# Side-chain swaps in a minibinder against FliW

The target was the flagellar assembly protein FliW from Anaerovorax.

Target sequence: MKVNTKYFGELEINTEEVLSFTEGLFGFESEKQFILIRFDDDTILCLQSLKESELAFIVMNPFHLFPNYTPMLSNSELQDLDATTSTDLFYYVIAVIHEPFQNTTINLKCPIAVNPEKKKAKQVILENSNYAMRETIVSVEEKEGLSCSY

Starting binder sequence: GEEEEEEEEEYEELIEEFLQLLGRFLALVSGDREINHEEIAEINNEMLDIIIKLKKYRKAALKAFKELAELFKKINPRVYKAIKRIIKALE

A model of the two together, with the target as the first chain:
Amino acid sequence: MKVNTKYFGELEINTEEVLSFTEGLFGFESEKQFILIRFDDDTILCLQSLKESELAFIVMNPFHLFPNYTPMLSNSELQDLDATTSTDLFYYVIAVIHEPFQNTTINLKCPIAVNPEKKKAKQVILENSNYAMRETIVSVEEKEGLSCSY
Amino acid sequence: GEEEEEEEEEYEELIEEFLQLLGRFLALVSGDREINHEEIAEINNEMLDIIIKLKKYRKAALKAFKELAELFKKINPRVYKAIKRIIKALE
């Protein structure tokens, strides 16, 4: 099938690549079908709407920057995704790319969870976590280490 | 205690913020200009901020949003869908 994309022009994609959002993204509930397009590697991706070419989120793989990130979904959220455990899922976080790039933020509190086999997706709120909605990609520990100049 | 009954002004302000945010989104998508990723990501973040704050007033917010849903059900399908998403997130 052919999809008009914001950053990559018209692409031919396999229908098996389409992600179906169970309830849509918050604020964008009318758009339930998206594809993931890699920019260069698996770190930064585009979450592109099938129907609206201008609706293209930038997302990142949170584990590359925060290896200890531990999203835990409720039983209801796992059931919506046809998943057994939170570790069965892939996770992506919406990013706001800034200049300089170190100021880029990601939403660790509200990841997009993807069942890669069922092609189902859901944006979840990690209610019992202290993760930030606007976490800079430079960790607090790195910032504190850099400011340690006694 | 009784503080939840006195917090009606706070969740009503959050409902107003939700409606204003939805108006910003509708204005954004009705234009013929390019939409950058920062704009849509910020709408998503702000909507999530409102939802997280409303969970502090869950019972009252649910009642208010269910009433708001009935108002918009036949007036504006996009607003209705957004309200229904909020209701499900608060349940």

Nothing here was measured; every structure and every effect on binding is a prediction.

## Round 1: I35Y and L48N

Computationally, the binder carrying I35Y and L48N bound less favorably than the starting design, which remained the reference. In the binder's second helix, L48 had rested against target residues F26, C110, I125 and M133; asparagine reached only C110. In the binder's loop, Y35 kept the backbone hydrogen bonds to target K6 and E54 and added contact with L55. The likelier cost was placing a polar amide in a hydrophobic patch.

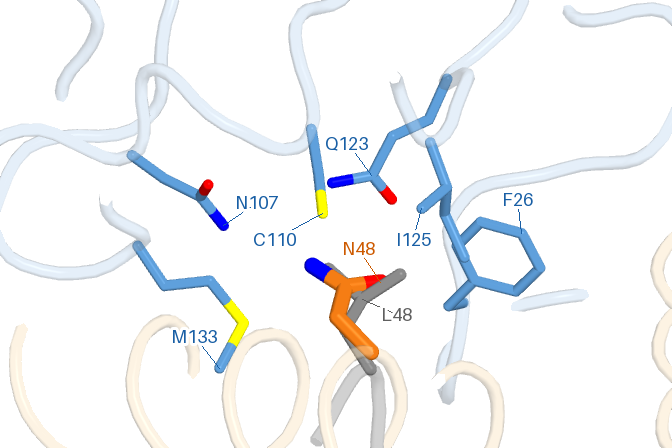
L48N beside target F26, C110, I125 and M133, with the old side chain gray, the new one orange and target residues blue. The close-ups each come from a single predicted structure, whose polar contacts are dashed; the description keeps to bonds found in a majority of the models.

## Round 2: E38Q and N44V

The E38Q and N44V variant was predicted to lose much of its affinity, and it could not be placed reliably on FliW. In the reference's second helix, E38 touched target V96, while N44 hydrogen-bonded to target Q123 and the backbone of F26. A valine side chain can form neither bond, which may have contributed.

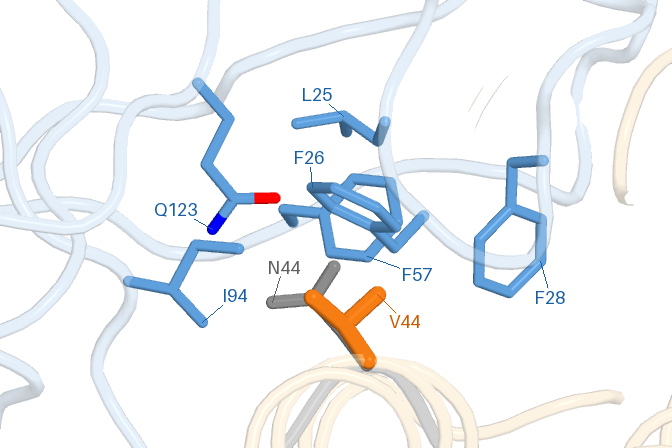
N44V among target L25, F26, F28, F57, I94 and Q123.

## Round 3: H37W and L48M

Edited by H37W and L48M, the binder was expected to bind far less strongly, and again no dependable binding geometry emerged. H37, in its second helix, had lain against target I58 and I97 and hydrogen-bonded to the I97 backbone. Tryptophan added bulk there, while methionine replaced a branched leucine with a longer, flexible chain. Either might have disturbed a close fit.

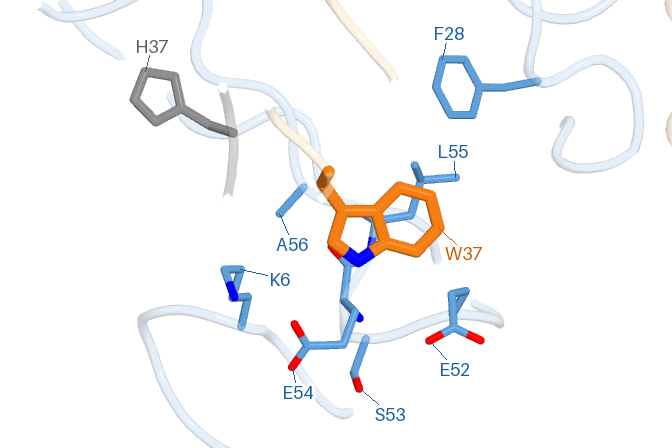
H37W, laid onto the earlier design's pose, near target K6, F28, E54, L55 and A56.

## Round 4: N44E and R85K

In the computation, the binder with N44E and R85K compared unfavorably with the reference. Its E44 still bonded to target Q123 but not to the F26 backbone, perhaps because a carboxylate cannot donate a hydrogen bond. In the binder's third helix, R85 had formed a salt bridge with target E23 and bonded to the backbone of E23 and G24. Lysine gave these up, lying against target F26 and G27 and near the like-charged K32.

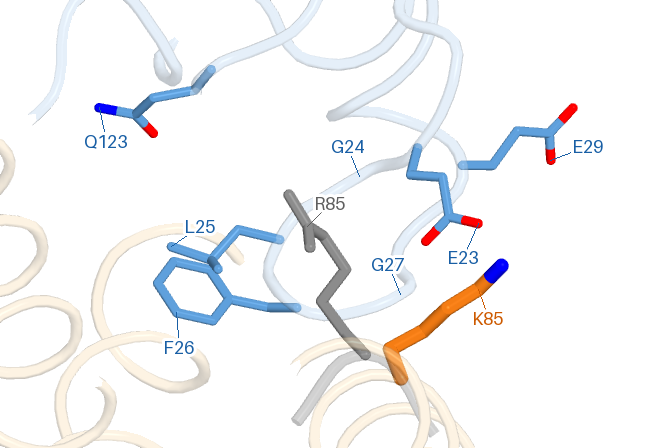
R85K with target E23, G24, F26, G27 and E29.

## Round 5: I43N and I52L

The I43N and I52L variant lost predicted affinity. Both second-helix positions kept their partners: N43 still met target F28, and L52 still met target K109 and I125. The contacts therefore did not explain the loss, although an amide is generally a poorer hydrophobic partner for phenylalanine than isoleucine is.

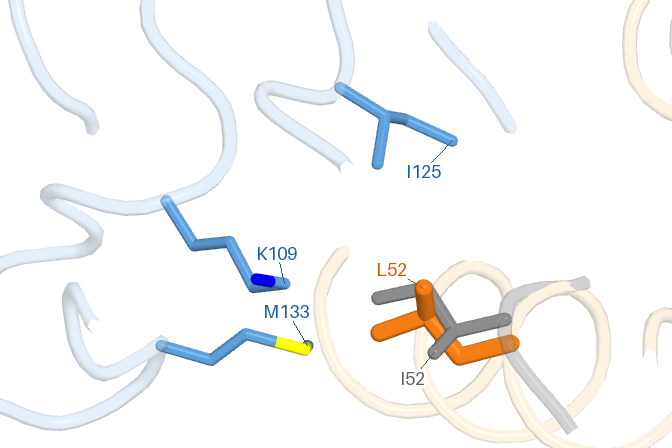
I52L beside target K109, I125 and M133.

## Round 6: A82H and R85S

With A82H and R85S, the binder was expected to bind about as strongly as the reference, and neither swap was kept. Serine surrendered the arginine's bonds to target E23 and G24, retaining only contact with E29. A turn away, binder A82 had merely grazed target E29, whereas histidine leaned on it and formed a hydrogen bond. That gain may have offset the loss, or the arginine may have mattered less than its contacts suggested.

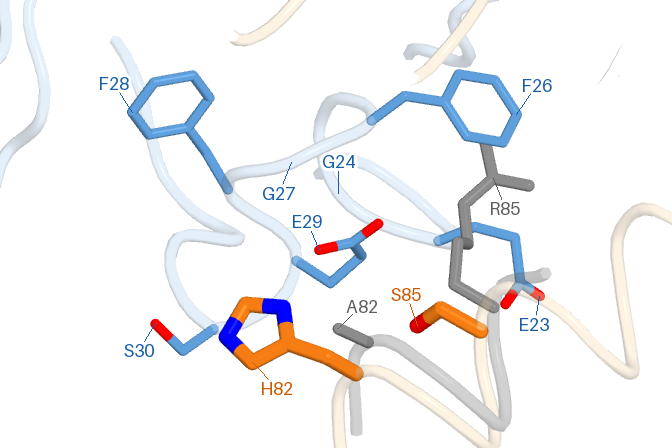
R85S and A82H near target E23, G24, F26 and E29.

## Round 7: E42I and I52Q

As modelled, the binder carrying E42I and I52Q bound less favorably than the reference. In its second helix, E42 had formed a salt bridge with target R134, but isoleucine found no lasting partner. Glutamine at binder position 52 only brushed target K109, I125 and M133. A charge pair and nonpolar packing disappeared together, so their costs could not be separated.

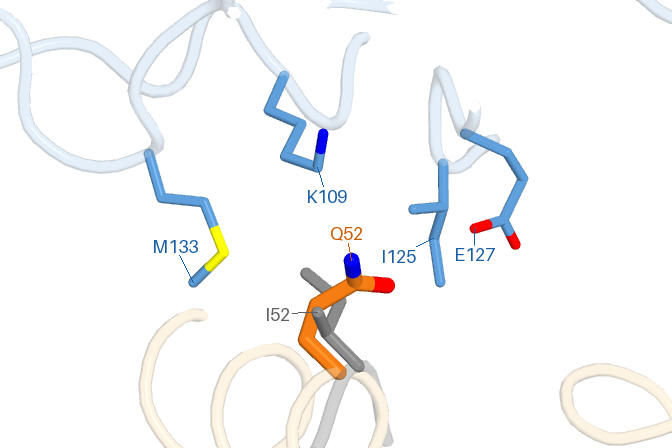
I52Q with target K109, I125, E127 and M133.

## Round 8: H37W and E38Q

The H37W and E38Q variant was predicted to lose affinity. Binder W37 lay against target Y7 and I97, lacking histidine's hydrogen bond and its contact with I58, while binder Q38 made only glancing contacts. Still, this pair did less harm than the combinations in rounds 2 and 3, which suggested that N44V and L48M had contributed to those larger losses.

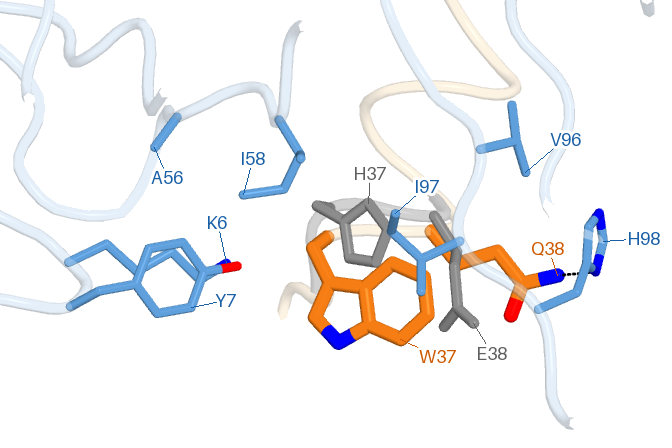
H37W and E38Q near target Y7, I58, V96, I97 and H98.

## Round 9: M47L and A82V

Edited by M47L and A82V, the binder was predicted to bind more strongly, and it became the reference. In its second helix, L47 kept methionine's contact with target F26 but not with G27. From the third helix, V82 now covered target G27, and neighboring K81 reached target S30. Compact, branched hydrophobic groups plausibly fitted this target loop better, though neither swap was tested alone.

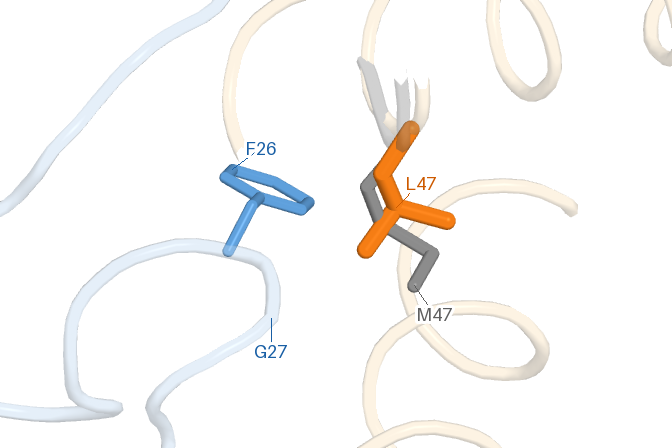
M47L beside target F26 and G27.

## Round 10: E42A and N44Q

Computationally, the binder carrying E42A and N44Q bound far less favorably than the new reference. Alanine removed position 42's salt bridge to target R134, although binder D49 picked one up. Glutamine preserved the hydrogen bonds to target F26 and Q123, yet binder I40 lost contact with target A56, and binder I43 with target F28. The longer amide may have kept its bonds at the expense of nearby packing.

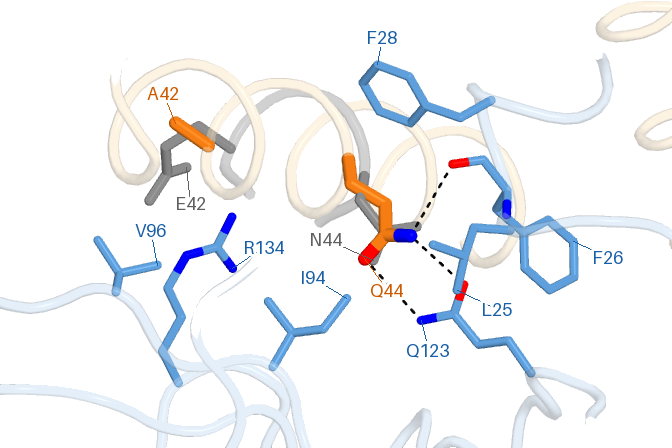
N44Q and E42A with target F26, F28, Q123 and R134.

## Round 11: F25I and H37T

The F25I and H37T variant gained predicted affinity, and both swaps joined M47L and A82V in the reference. In the binder's first helix, position 25 shifted its contact from target F28 to G27. Binder T37 exchanged histidine's bond to target I97 for hydrogen bonds to Y7 and the A56 backbone, and nestled against F57 and I58. A small hydroxyl-bearing residue appeared to suit this target strand, but its effect was not isolated from that of F25I.

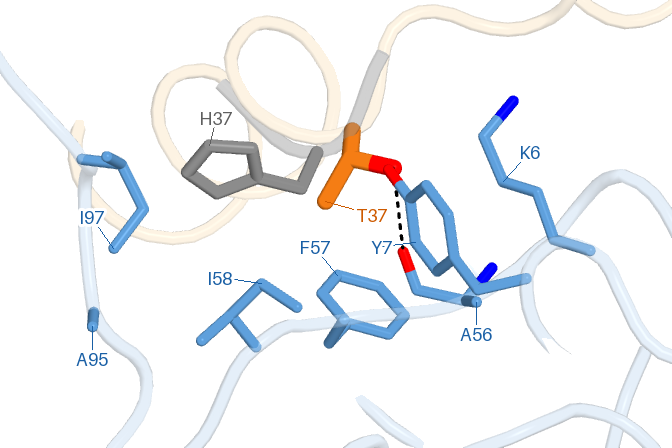
H37T among target Y7, A56, F57, I58 and I97.

## Round 12: E38N and D49E

Given E38N and D49E, the binder was expected to bind about as strongly as before, so the reference stood. Binder N38 added contact with target V96 and a hydrogen bond to the I97 backbone, while binder T37 lost its bond to target A56, possibly an even trade. Glutamate at position 49, in the second helix, touched target M133 as aspartate had.

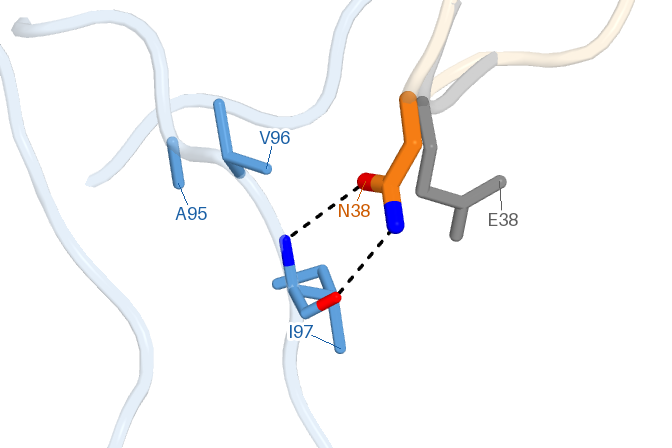
E38N beside target A95, V96 and I97.

## Round 13: E38N and I40A

In the model, the binder carrying E38N and I40A bound comparably to the reference and was not adopted. Its N38 again bonded to the target's I97 backbone. Alanine at second-helix position 40 kept contact with target F28 and F57 but released L55, which binder I35 now touched. That substitute contact may have helped the interface tolerate a smaller side chain.

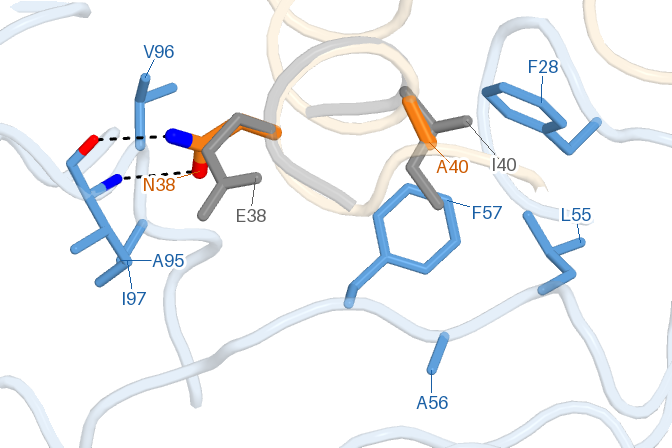
I40A and E38N with target F28, L55, F57, V96 and I97.

## Round 14: I40A and D49E

The I40A and D49E variant was predicted to keep roughly the affinity of the reference, which stayed unchanged. Binder I35 once more took over contact with target L55. Binder E49 formed a salt bridge with target R134, while the one between binder E34 and target K6 lapsed. Since every pairing of E38N, I40A and D49E came out about level, the simplest reading was that each was nearly neutral.

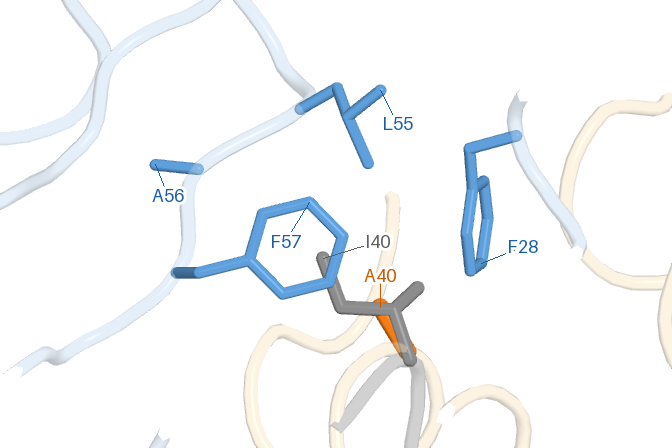
I40A near target F28, L55, A56 and F57.

## Round 15: I25T and E38K

Edited by I25T and E38K, the binder was expected to bind less strongly. The smaller, more polar T25 scarcely reached target G27, where isoleucine had rested. At binder position 38, lysine reversed the charge and touched target V96 instead of I97. Looser packing at position 25 was a possible cause; the contacts revealed no charge clash for the lysine.

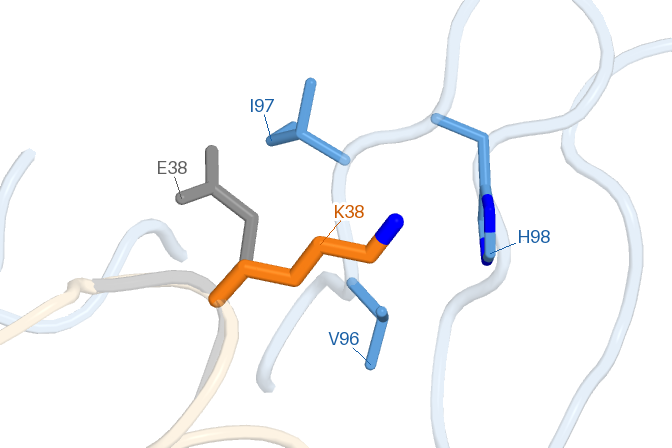
E38K beside target V96, I97 and H98.

## Round 16: I35H and I52V

By computation, the binder carrying I35H and I52V compared unfavorably with the reference. Its H35 retained the bonds to target K6 and E54, as Y35 had, consistent with their being made by the binder's backbone. The shorter V52 kept target K109 but traded I125 for M133, and binder N45 lost its hydrogen bond to target N107. As with leucine and glutamine, departing from isoleucine's shape at position 52 may have been costly.

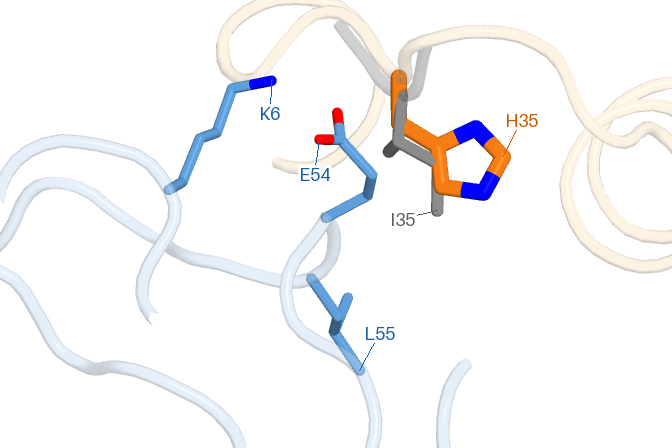
I35H with target K6, E54 and L55.

## Round 17: E42M and N44L

The E42M and N44L variant suffered a large loss of predicted affinity. Binder M42 touched target V96 instead of pairing with R134. Binder L44 lay against target F28, F57 and I94, without asparagine's bonds to F26 and Q123. New hydrophobic contacts apparently could not replace the polar ones, even though the surroundings of position 44 were largely nonpolar.

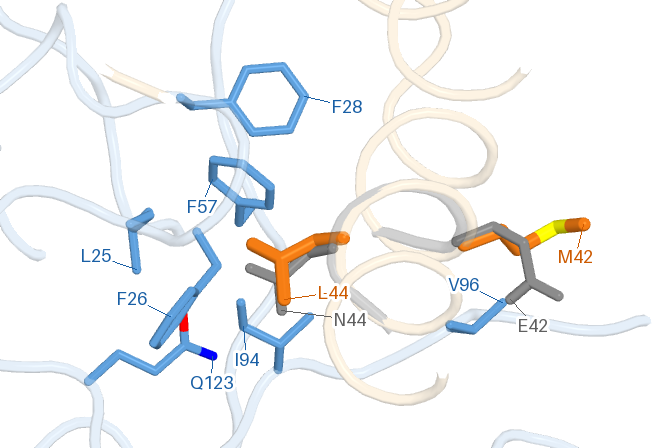
N44L and E42M among target F26, F28, F57, I94, V96 and Q123.

## Round 18: I25R and E38R

With I25R and E38R, the binder was predicted to bind less strongly, and the reference was retained. Both arginines found hydrogen bonds, R25 to the backbone of target G27 and R38 to target H98. Elsewhere, however, binder E34 and R78 lost their salt bridges to target K6 and E31, respectively. Accommodating the long, charged side chains may have cost more than their bonds returned.

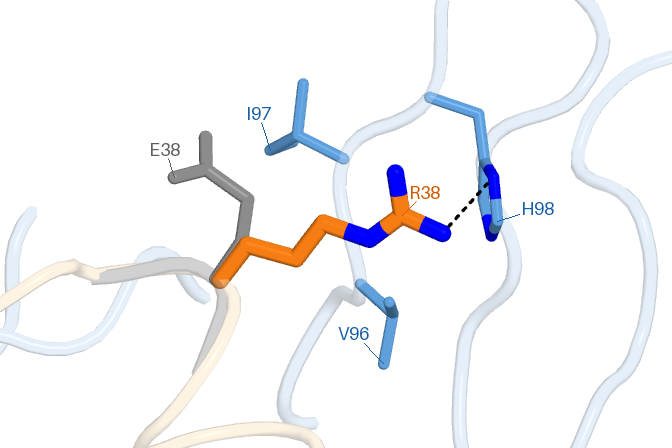
E38R beside target V96, I97 and H98.

## The design with F25I, H37T, M47L and A82V

The best design overall carried the swaps from rounds 9 and 11, and was predicted to bind far better than the starting binder, with a confidently modelled interface.

Final binder sequence: GEEEEEEEEEYEELIEEFLQLLGRILALVSGDREINTEEIAEINNELLDIIIKLKKYRKAALKAFKELAELFKKINPRVYKVIKRIIKALE

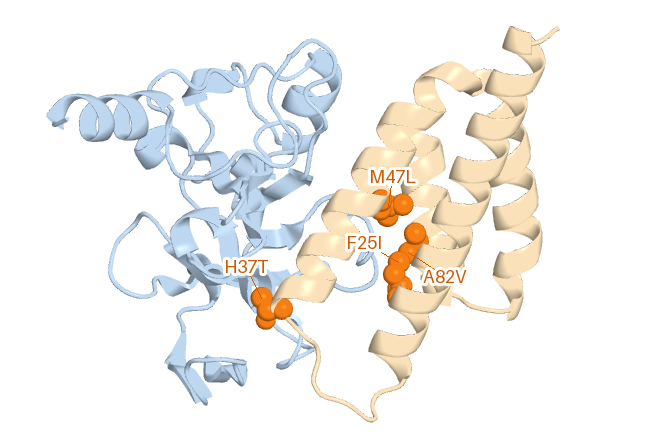
The whole final complex, with FliW pale blue, the binder pale orange, and the side chains from F25I, H37T, M47L and A82V as orange spheres.

## What FliW wants from a binder

The predictions favored an interface built on the binder's second helix, though the swaps came in pairs and preferences at single positions remain inferences. Hydrophobic binder residues L47, L48, I51 and A89 gathered around target F26, with L48 extending to target C110 and I125, and I52 to target K109 and I125. Amid this packing, binder N44 supplied a short amide for target Q123 and the F26 backbone, and binder E42 an acid for target R134. Every variant that altered position 42, 44, 48 or 52 lost predicted affinity.

Around that center, the models favored compact side chains: branched hydrophobic residues at binder positions 25, 47 and 82 against the target's F26 and G27 loop, and threonine at 37 beside target Y7 and A56. They tolerated asparagine at binder position 38, alanine at 40, glutamate at 49, and serine at 85 when paired with histidine at 82.

The predictions argued against polar amides at binder positions 48 and 52, tryptophan at 37 and, more tentatively, polar residues at 25 or positive charge at 38. Even conservative swaps such as N44Q, L48M and I52L accompanied losses, suggesting that at the center of this site a side chain needed to match in length and shape as well as in chemistry.